Target, an MpsC domain-containing protein: MTKGQVEAQISEAISKFEFEHMGRGPERIRTIIFQDMIVIRIKGFLSVSEKSLSQTKEGVELVKRMRTALFENARDLLEETIKSVIDVDIISTYSDVSTRTGEKIIAIVADRDIEKTII

Starting antibody Fv: VH: EVQLVESGGGLVQPGGSLRLSCAASGYDLSEYVTHWVRQAPGKGLEWVGYNYPKIGSINYNEKFKGRFTISSDKSKNTAYLQMNSLRAEDTAVYYCSRHDTETDGLYWGQGTLVTVSS VL: DIQMTQSPSSLSASVGDRVTITCRASQAILIDLAWYQQKPGKAPKLLIYSASNLHTGVPSRFSGSGSGTDFTLTISSLQPEDFATYYCQEQFSTVLTFGQGTKVEIK

Here is the predicted structure of the unmutated complex.
């Protein structure tokens, strides 16, 4: 498989994961593999209610706290989802939501250069 | 204009089968979550399941697993509910509904009546 | 799964009355709560989304409030066309969970 094909397969798997386990399917998703990292940008992630809540500082805090808790509870399943597409071990994973843009970012660090395992 | 039209309801004997259709217009059905919801006479709303073709996700209320199958046909812009091994308690109006991304609410069809009777 | 409990199951009221219907979720759902109106022989119609947002074309006598687990639909001055059954529905999960409904009848 090419790098672009692997990136597309990760995007498809993450779209399903996000809808089924995080409650939100993305409007658009983009995956980039660079060396030992996978970076996933998810547009159109926040719900109507979450955008409404994000109009105040208190609402922003509530949305971010809830999204962090959901991510931490689903971290192992996220990592298994990635490993179903690429044969690497995962060192660390990161996620945050932007209440300004409604986007989510996920970053994953693997145990080796992923680009070299694809070529 | 977004419209959903259910059809295929009618009278069927216990143990029989029936396929309901949900014809969508004004949007691409494959891009949205479509739900099936039923309502027995004089009773409340009961979720049957959803299909989200864009990401290949289907889920059912556990009550109906094994007897009901949800599917769609992109070329006809139509969702389907296949009901097998029907029982008297399956008598209901069956609605299809679409998730609305602007409100997170639902667009509803007008429903189709299924009567399961000897 | 989230469970939604409505109260009351039914009520009788006169035109002009203030009507209040409550809905409780079995877990916190932020403001992810919709209200629907259903008249006999018709599909449900969206009234309120995100707990308090009035859907387009819905009269201003309808209002919604609440967050977390406890939510309220209020009709400030009941009109003849408001005699119907009302349902709450959580918008938090990917499955649909409805309250059991509240029938508003003419006294």
């Amino acid at each position: 498989m090419t790098k672009g094909q692997v990136e597309a397969q990760i995007s498809e798997a993450i779209s399903k994961f996000e809808f089924e386990h995080m409650g939100r399917g993305p409007e658009r998703i983009r995956t980039i593999i660079f060396q030992d990292m996978i970076v996933i940008r998810i547009k159109g992630f926040l719900s109507v209610s979450e955008k409404s809540l994000s109009q105040t500082k208190e609402g922003v805090e509530l949305v971010k706290r809830m999204r962090t808790a959901l991510f931490e509870n689903a971290r192992d399943l996220l990592e298994e989802t990635i490993k179903s597409v690429i044969d690497v071990d995962i060192i660390s994973t990161y996620s945050d939501v932007s209440t300004r843009t409604g986007e989510k970012i996920i970053a994953i660090v693997a145990d080796r250069d992923i680009e070299k395992t694809i070529i | 204009e977004v419209q959903l039209v259910e059809s295929g309801g009618g009278l069927v004997q216990p143990g029989g089968s029936l396929r309901l259709s949900c014809a969508a217009s004004g949007y691409d059905l494959s891009e949205y979550v479509t739900h099936w919801v039923r309502q027995a006479p004089g009773k409340g709303l009961e979720w049957v399941g959803y299909n989200y073709p864009k990401i290949g996700s289907i889920n059912y209320n556990e009550k109906f697993k094994g007897r009901f199958t949800i599917s769609s046909d992109k070329s006809k812009n139509t969702a389907y509910l296949q009901m097998n091994s029907l029982r008297a308690e399956d008598t209901a109006v069956y609605y299809c509904s679409r998730h609305d991304t602007e409100t997170d609410g639902l667009y509803w069809g007008q429903g189709t009546l299924v009567t399961v009777s000897s | 799964d989230i469970q939604m409990t409505q109260s009351p199951s039914s009520l009788s009221a006169s035109v002009g009355d203030r009507v209040t219907i409550t809905c409780r979720a079995s877990q916190a759902i932020l403001i992810d709560l919709a209200w629907y109106q259903q008249k006999p022989g018709k599909a449900p119609k969206l009234l309120i989304y995100s707990a308090s947002n009035l859907h387009t074309g819905v009269p201003s006598r309808f209002s919604g409030s609440g967050s977390g687990t406890d939510f309220t639909l209020t009709i400030s001055s009941l009109q003849p066309e408001d005699f119907a059954t009302y349902y709450c529905q959580e918008q938090f999960s990917t499955v649909l969970t409805f309250g059991q409904g509240t029938k508003v009848e003419i006294k």

The site combines helical target residues, including Phe19, Glu20, Val48, Ser49, Leu53 and Met66, with loop residues such as Arg24. Antibody residues are marked VH or VL and numbered sequentially along each chain. All structures and outcomes here are computed predictions, not measurements. Each design is compared with the reference, the best so far, initially the starting Fv.

## Design 1

VH Ile55 rests on target Ser15 and Phe19, and VL Leu30 on Leu53, Leu62 and Met66. How does VH I55V + VL L30V affect predicted binding strength?

It is essentially unaffected, so neither change is kept. VH Val55 retains both partners and adds Lys16, which also hydrogen-bonds to the VH Gly56 backbone. VL Val30 only grazes its patch, so gains and losses may cancel.

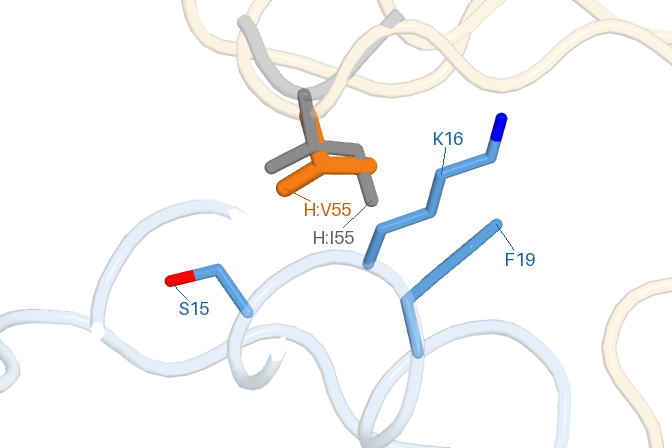
VH I55V beside target Ser15, Lys16 and Phe19, with the old side chain gray, the new one orange and target residues blue. Only one of the repeated predictions is pictured each time, with dashes for its possible hydrogen bonds; only those that persist from model to model count as bonds in the text.

## Design 2

VL Ser50 hydrogen-bonds to target Ser49. Is VL S50T expected to keep, gain or lose binding?

It likely keeps it, and the reference stands. Threonine packs against Val48 and Ser49 but loses the hydrogen bond, perhaps an even trade.

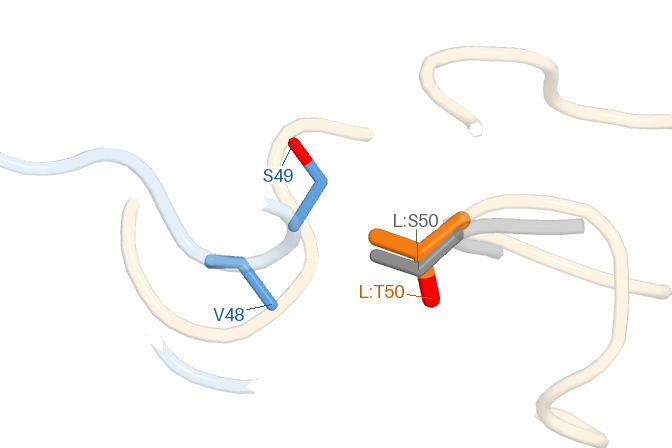
VL S50T beside target Val48 and Ser49.

## Design 3

VH Thr101 brushes target Val48, while VL Thr94 contacts Phe19 and Gly23. Is VH T101D + VL T94S likely to gain or lose affinity?

A gain is predicted, making this the new reference. VH Asp101 still only brushes Val48, VL Ser94 keeps Phe19 alone, and VH Ser57 slips off Phe19. These contacts do not explain the gain, and neither change can be credited separately.

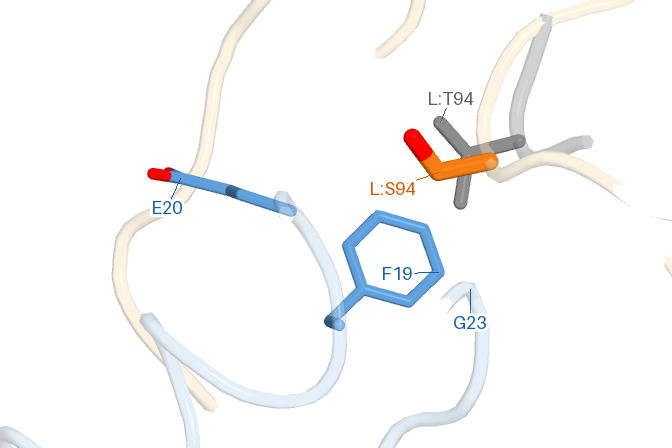
VL T94S beside target Phe19, Glu20 and Gly23.

## Design 4

VH Tyr52 packs against target Phe19. Is it true that VH Y52W changes predicted binding very little?

No, it deteriorates sharply. Tryptophan keeps Phe19 and reaches Gly25, but its larger ring may fit poorly among the residues surrounding Phe19.

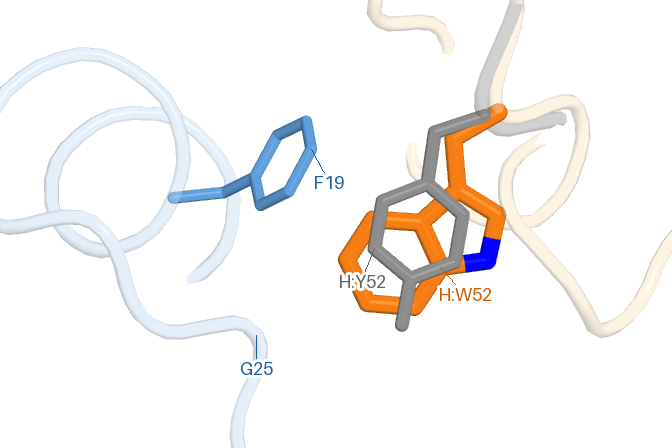
VH Y52W beside target Phe19 and Gly25.

## Design 5

VH Lys54 skims target Pro26 and Glu27, and VL Ser94 contacts Phe19. What would you anticipate from VH K54R + VL S94K?

A decline in predicted binding. VH Arg54 grazes Ser15 and Pro26, VL Lys94 stays on Phe19, and VH Ser57 regains it. Neither new side chain forms a salt bridge, while VH Asp101 now lies near target Glu27, possibly repelling it.

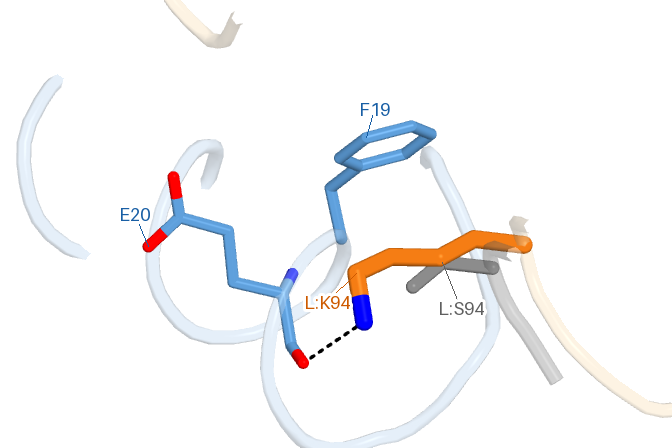
VL S94K beside target Phe19 and Glu20.

## Design 6

VH Tyr50 lies against target Phe19, and VL Leu30 against Leu53 and Met66. What does VH Y50V + VL L30F do to modelled binding strength?

It falls steeply, and no reliable bound arrangement emerges. Removing a ring beside Phe19, crowding the helical patch with another, or both could be responsible.

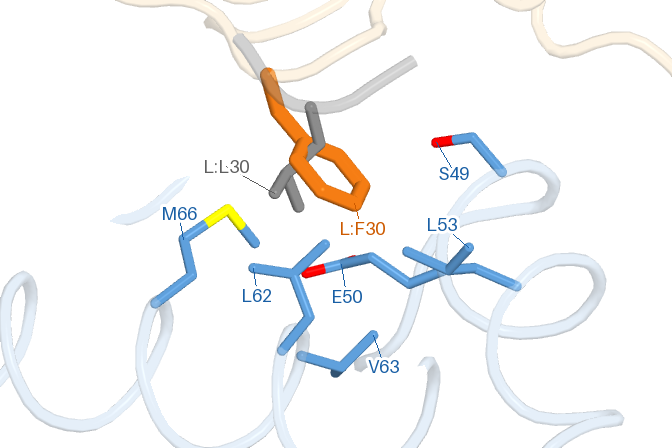
VL L30F near target Leu53, Leu62 and Met66.

## Design 7

VH Ile55 covers target Ser15 and Phe19, while VL Asp32 hydrogen-bonds to Ser49. Should VH I55S + VL D32L keep, gain or lose predicted binding?

It loses heavily, and the model cannot place the antibody with confidence. Serine offers Phe19 little nonpolar surface and leucine cannot bond to the Ser49 hydroxyl, so either may contribute.

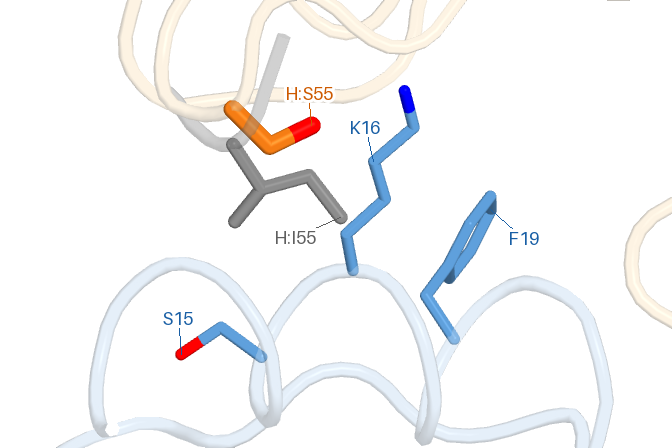
VH I55S, overlaid on the reference pose, beside target Ser15, Lys16 and Phe19.

## Design 8

VH Gly56 lightly touches target Lys16, and VL Ile31 sits on Ser49 and Leu53. Is affinity likely to rise or fall with VH G56D + VL I31L?

A large fall is predicted. VH Asp56 makes a backbone hydrogen bond to Lys16 and VL Leu31 keeps both partners, but VL Ser50 loses its bond to Ser49. Lost glycine flexibility or leucine's different branching may disturb the loops.

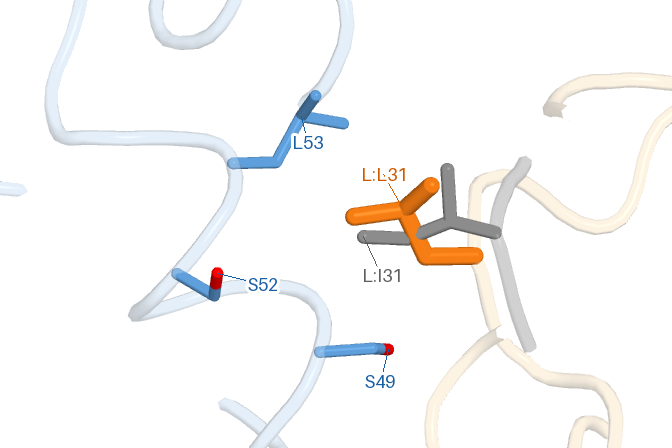
VL I31L beside target Ser49, Ser52 and Leu53.

## Design 9

VH Ile55 contacts target Ser15 and Phe19, and VL Phe92 contacts Met66 and Leu70. Does VH I55P + VL F92I leave predicted binding nearly unchanged?

No, it becomes far weaker. VH Pro55 meets Ser15 and Lys16 but leaves Phe19, and VL Ile92 retains only Met66. Each gives up a hydrophobic partner, which plausibly explains their joint cost.

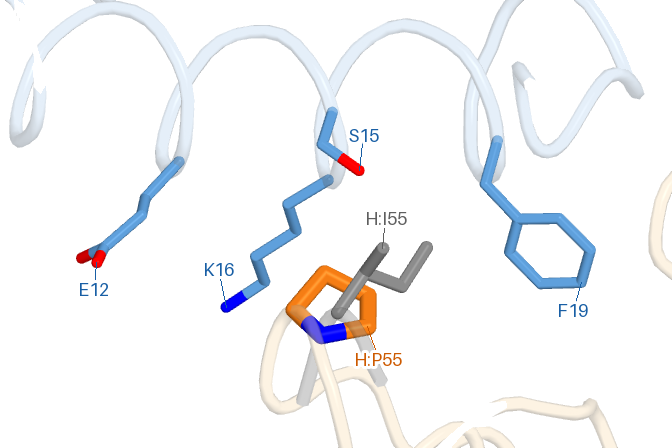
VH I55P near target Ser15, Lys16 and Phe19.

## Design 10

VL Leu30 nestles against target Leu53 and Met66. If you tried VL L30M, what would you expect?

Weaker predicted binding, even though methionine keeps both and adds Glu50 and Leu62. Its flexible chain may cost more to hold still than the extra contacts repay.

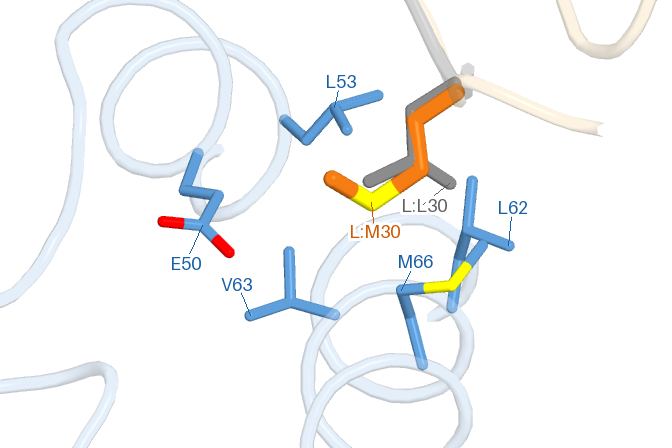
VL L30M among target Glu50, Leu53, Leu62 and Met66.

## Design 11

VH Ser57 packs against target Glu20 and hydrogen-bonds to it. What is the predicted impact of VH S57H?

Binding strength drops greatly, with no trustworthy pose to inspect. A ring may be too bulky where a small hydroxyl meets the carboxylate.

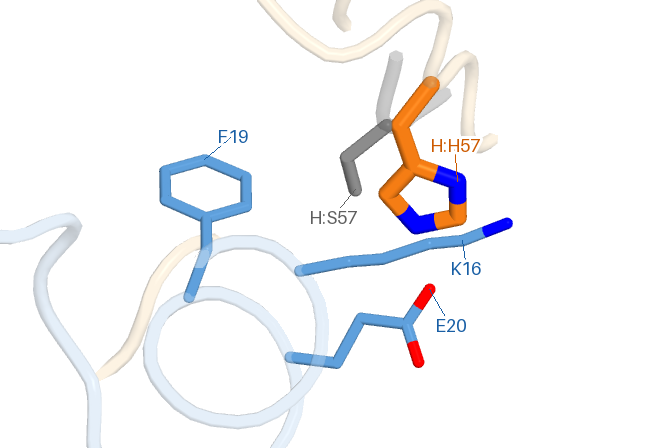
VH S57H near target Lys16, Phe19 and Glu20.

## Design 12

VL Ile31 leans on target Ser49 and Leu53. Would VL I31N be expected to keep, gain or lose binding?

A major loss is expected. Asparagine touches the same residues, but its polar amide is probably a poor substitute for isoleucine's branched hydrocarbon against Leu53.

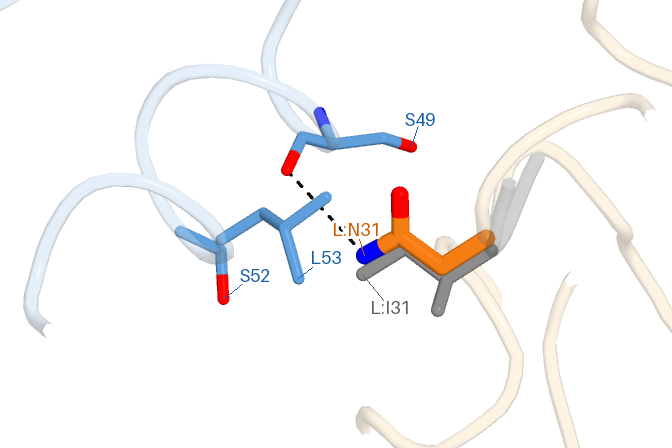
VL I31N beside target Ser49, Ser52 and Leu53.

## Design 13

VL Asp32 hydrogen-bonds to target Ser49. Is VL D32S likely to gain or lose affinity?

It is predicted to gain, and becomes the reference. Serine gives up the bond and only grazes Ser47 and Ser49. Stripping water from a charged aspartate may have cost more than the bond returned, whereas serine is small, neutral and still polar.

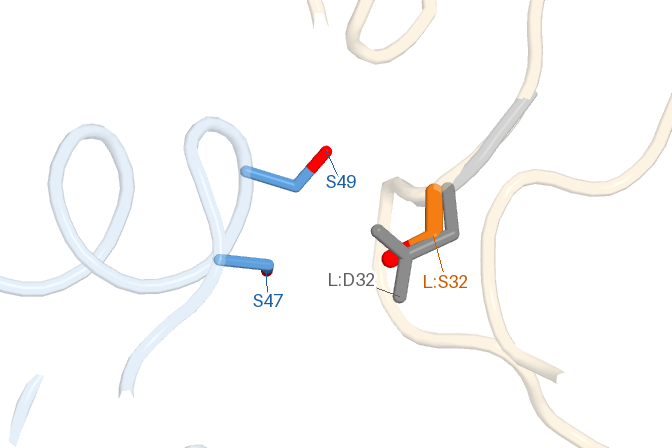
VL D32S beside target Ser47 and Ser49.

## Design 14

VH Ile55 still rests on target Ser15 and Phe19. Is it true that VH I55G makes little difference to modelled binding?

No, it worsens drastically. Glycine scarcely reaches Ser15 and misses Phe19. VH Asp104 also loses its salt bridge to Arg24, VH Ser57 its packing on Glu20, and VL Tyr49 its contact with Val48. The side chain at VH 55 apparently helps seat the whole antibody.

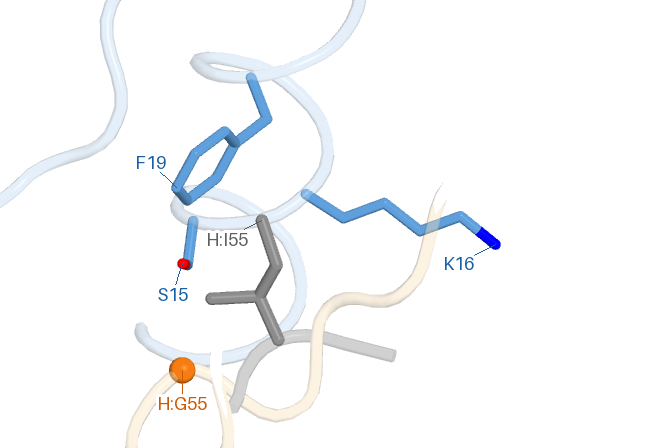
VH I55G near target Ser15, Lys16 and Phe19.

## Design 15

VH Leu29, in CDR-H1, has no lasting contact with the target. What would you anticipate from VH L29I?

Essentially no change in predicted binding, so the reference stays. Isoleucine also stays clear of the target and presumably fills the same role within the antibody.

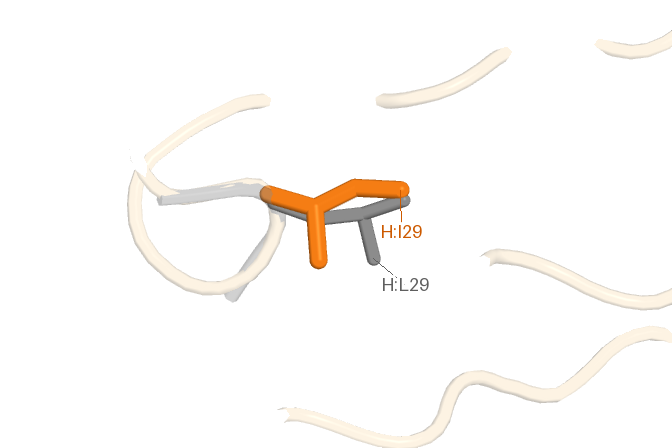
VH L29I, with no target residue close enough to draw.

## Design 16

VH Tyr50 presses against target Phe19. How does VH Y50M affect predicted binding strength?

It decreases. Methionine still touches Phe19, and VH Ser57 now does too, but a flexible chain probably supports that ring less well than a rigid aromatic one.

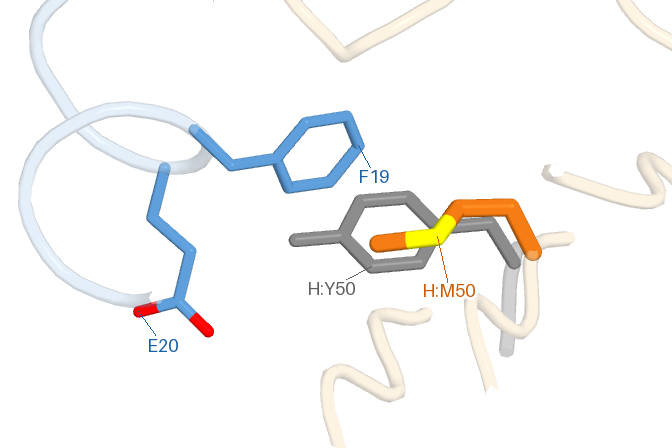
VH Y50M beside target Phe19 and Glu20.

## Design 17

VH Ile55 packs on target Ser15 and Phe19. Is VH I55V alone expected to keep, gain or lose binding?

It likely keeps it, without displacing the reference. Valine holds both contacts and adds Lys16, suggesting that a slightly shorter branched side chain suffices.

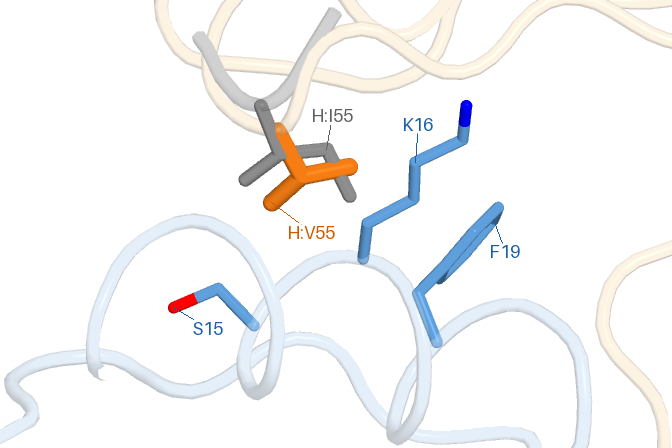
VH I55V beside target Ser15, Lys16 and Phe19.

## What does this target want?

The best is design 13, carrying VH T101D + VL T94S + VL D32S. It has a confidently modelled interface and far better predicted binding than the start.

Its sequence: VH: EVQLVESGGGLVQPGGSLRLSCAASGYDLSEYVTHWVRQAPGKGLEWVGYNYPKIGSINYNEKFKGRFTISSDKSKNTAYLQMNSLRAEDTAVYYCSRHDDETDGLYWGQGTLVTVSS VL: DIQMTQSPSSLSASVGDRVTITCRASQAILISLAWYQQKPGKAPKLLIYSASNLHTGVPSRFSGSGSGTDFTLTISSLQPEDFATYYCQEQFSSVLTFGQGTKVEIK

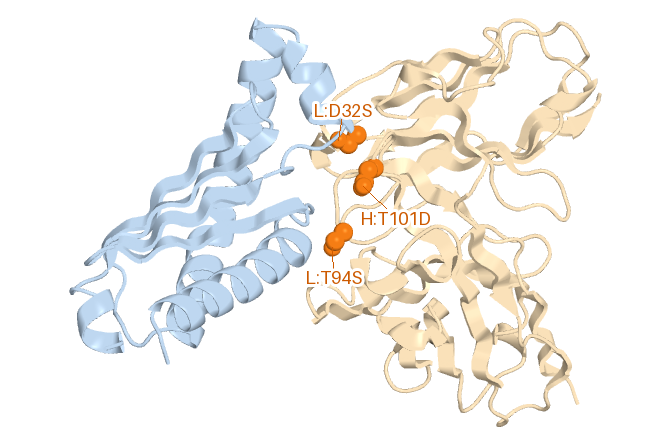
The final complex, with the target pale blue, the antibody pale orange and changed side chains as orange spheres.

The predictions favor enclosing target Phe19 with VH Val33, tyrosines at VH 50 and 52, and isoleucine or valine at VH 55. On the patch formed by target Leu53, Met66 and Leu70, they favor keeping VL Leu30, Ile31 and Phe92, although the last is changed only in a pair.

Small polar residues suit the remaining spots: VH Ser57 against Glu20, serine or threonine at VL 50 against Ser49, and serine over aspartate at VL 32. VH Asp101 and VL Ser94 are favored as a pair. VH Asp104, bonded to Arg24 and the Val48 backbone, and VL Tyr49, on Val48, belong to the final interface but are never varied.

The predictions discourage larger rings at VH 52 or 57, methionine at VH 50 or VL 30, glycine at VH 55 and a polar amide at VL 31. Shape and chemistry appear to matter more here than simply touching more of the target.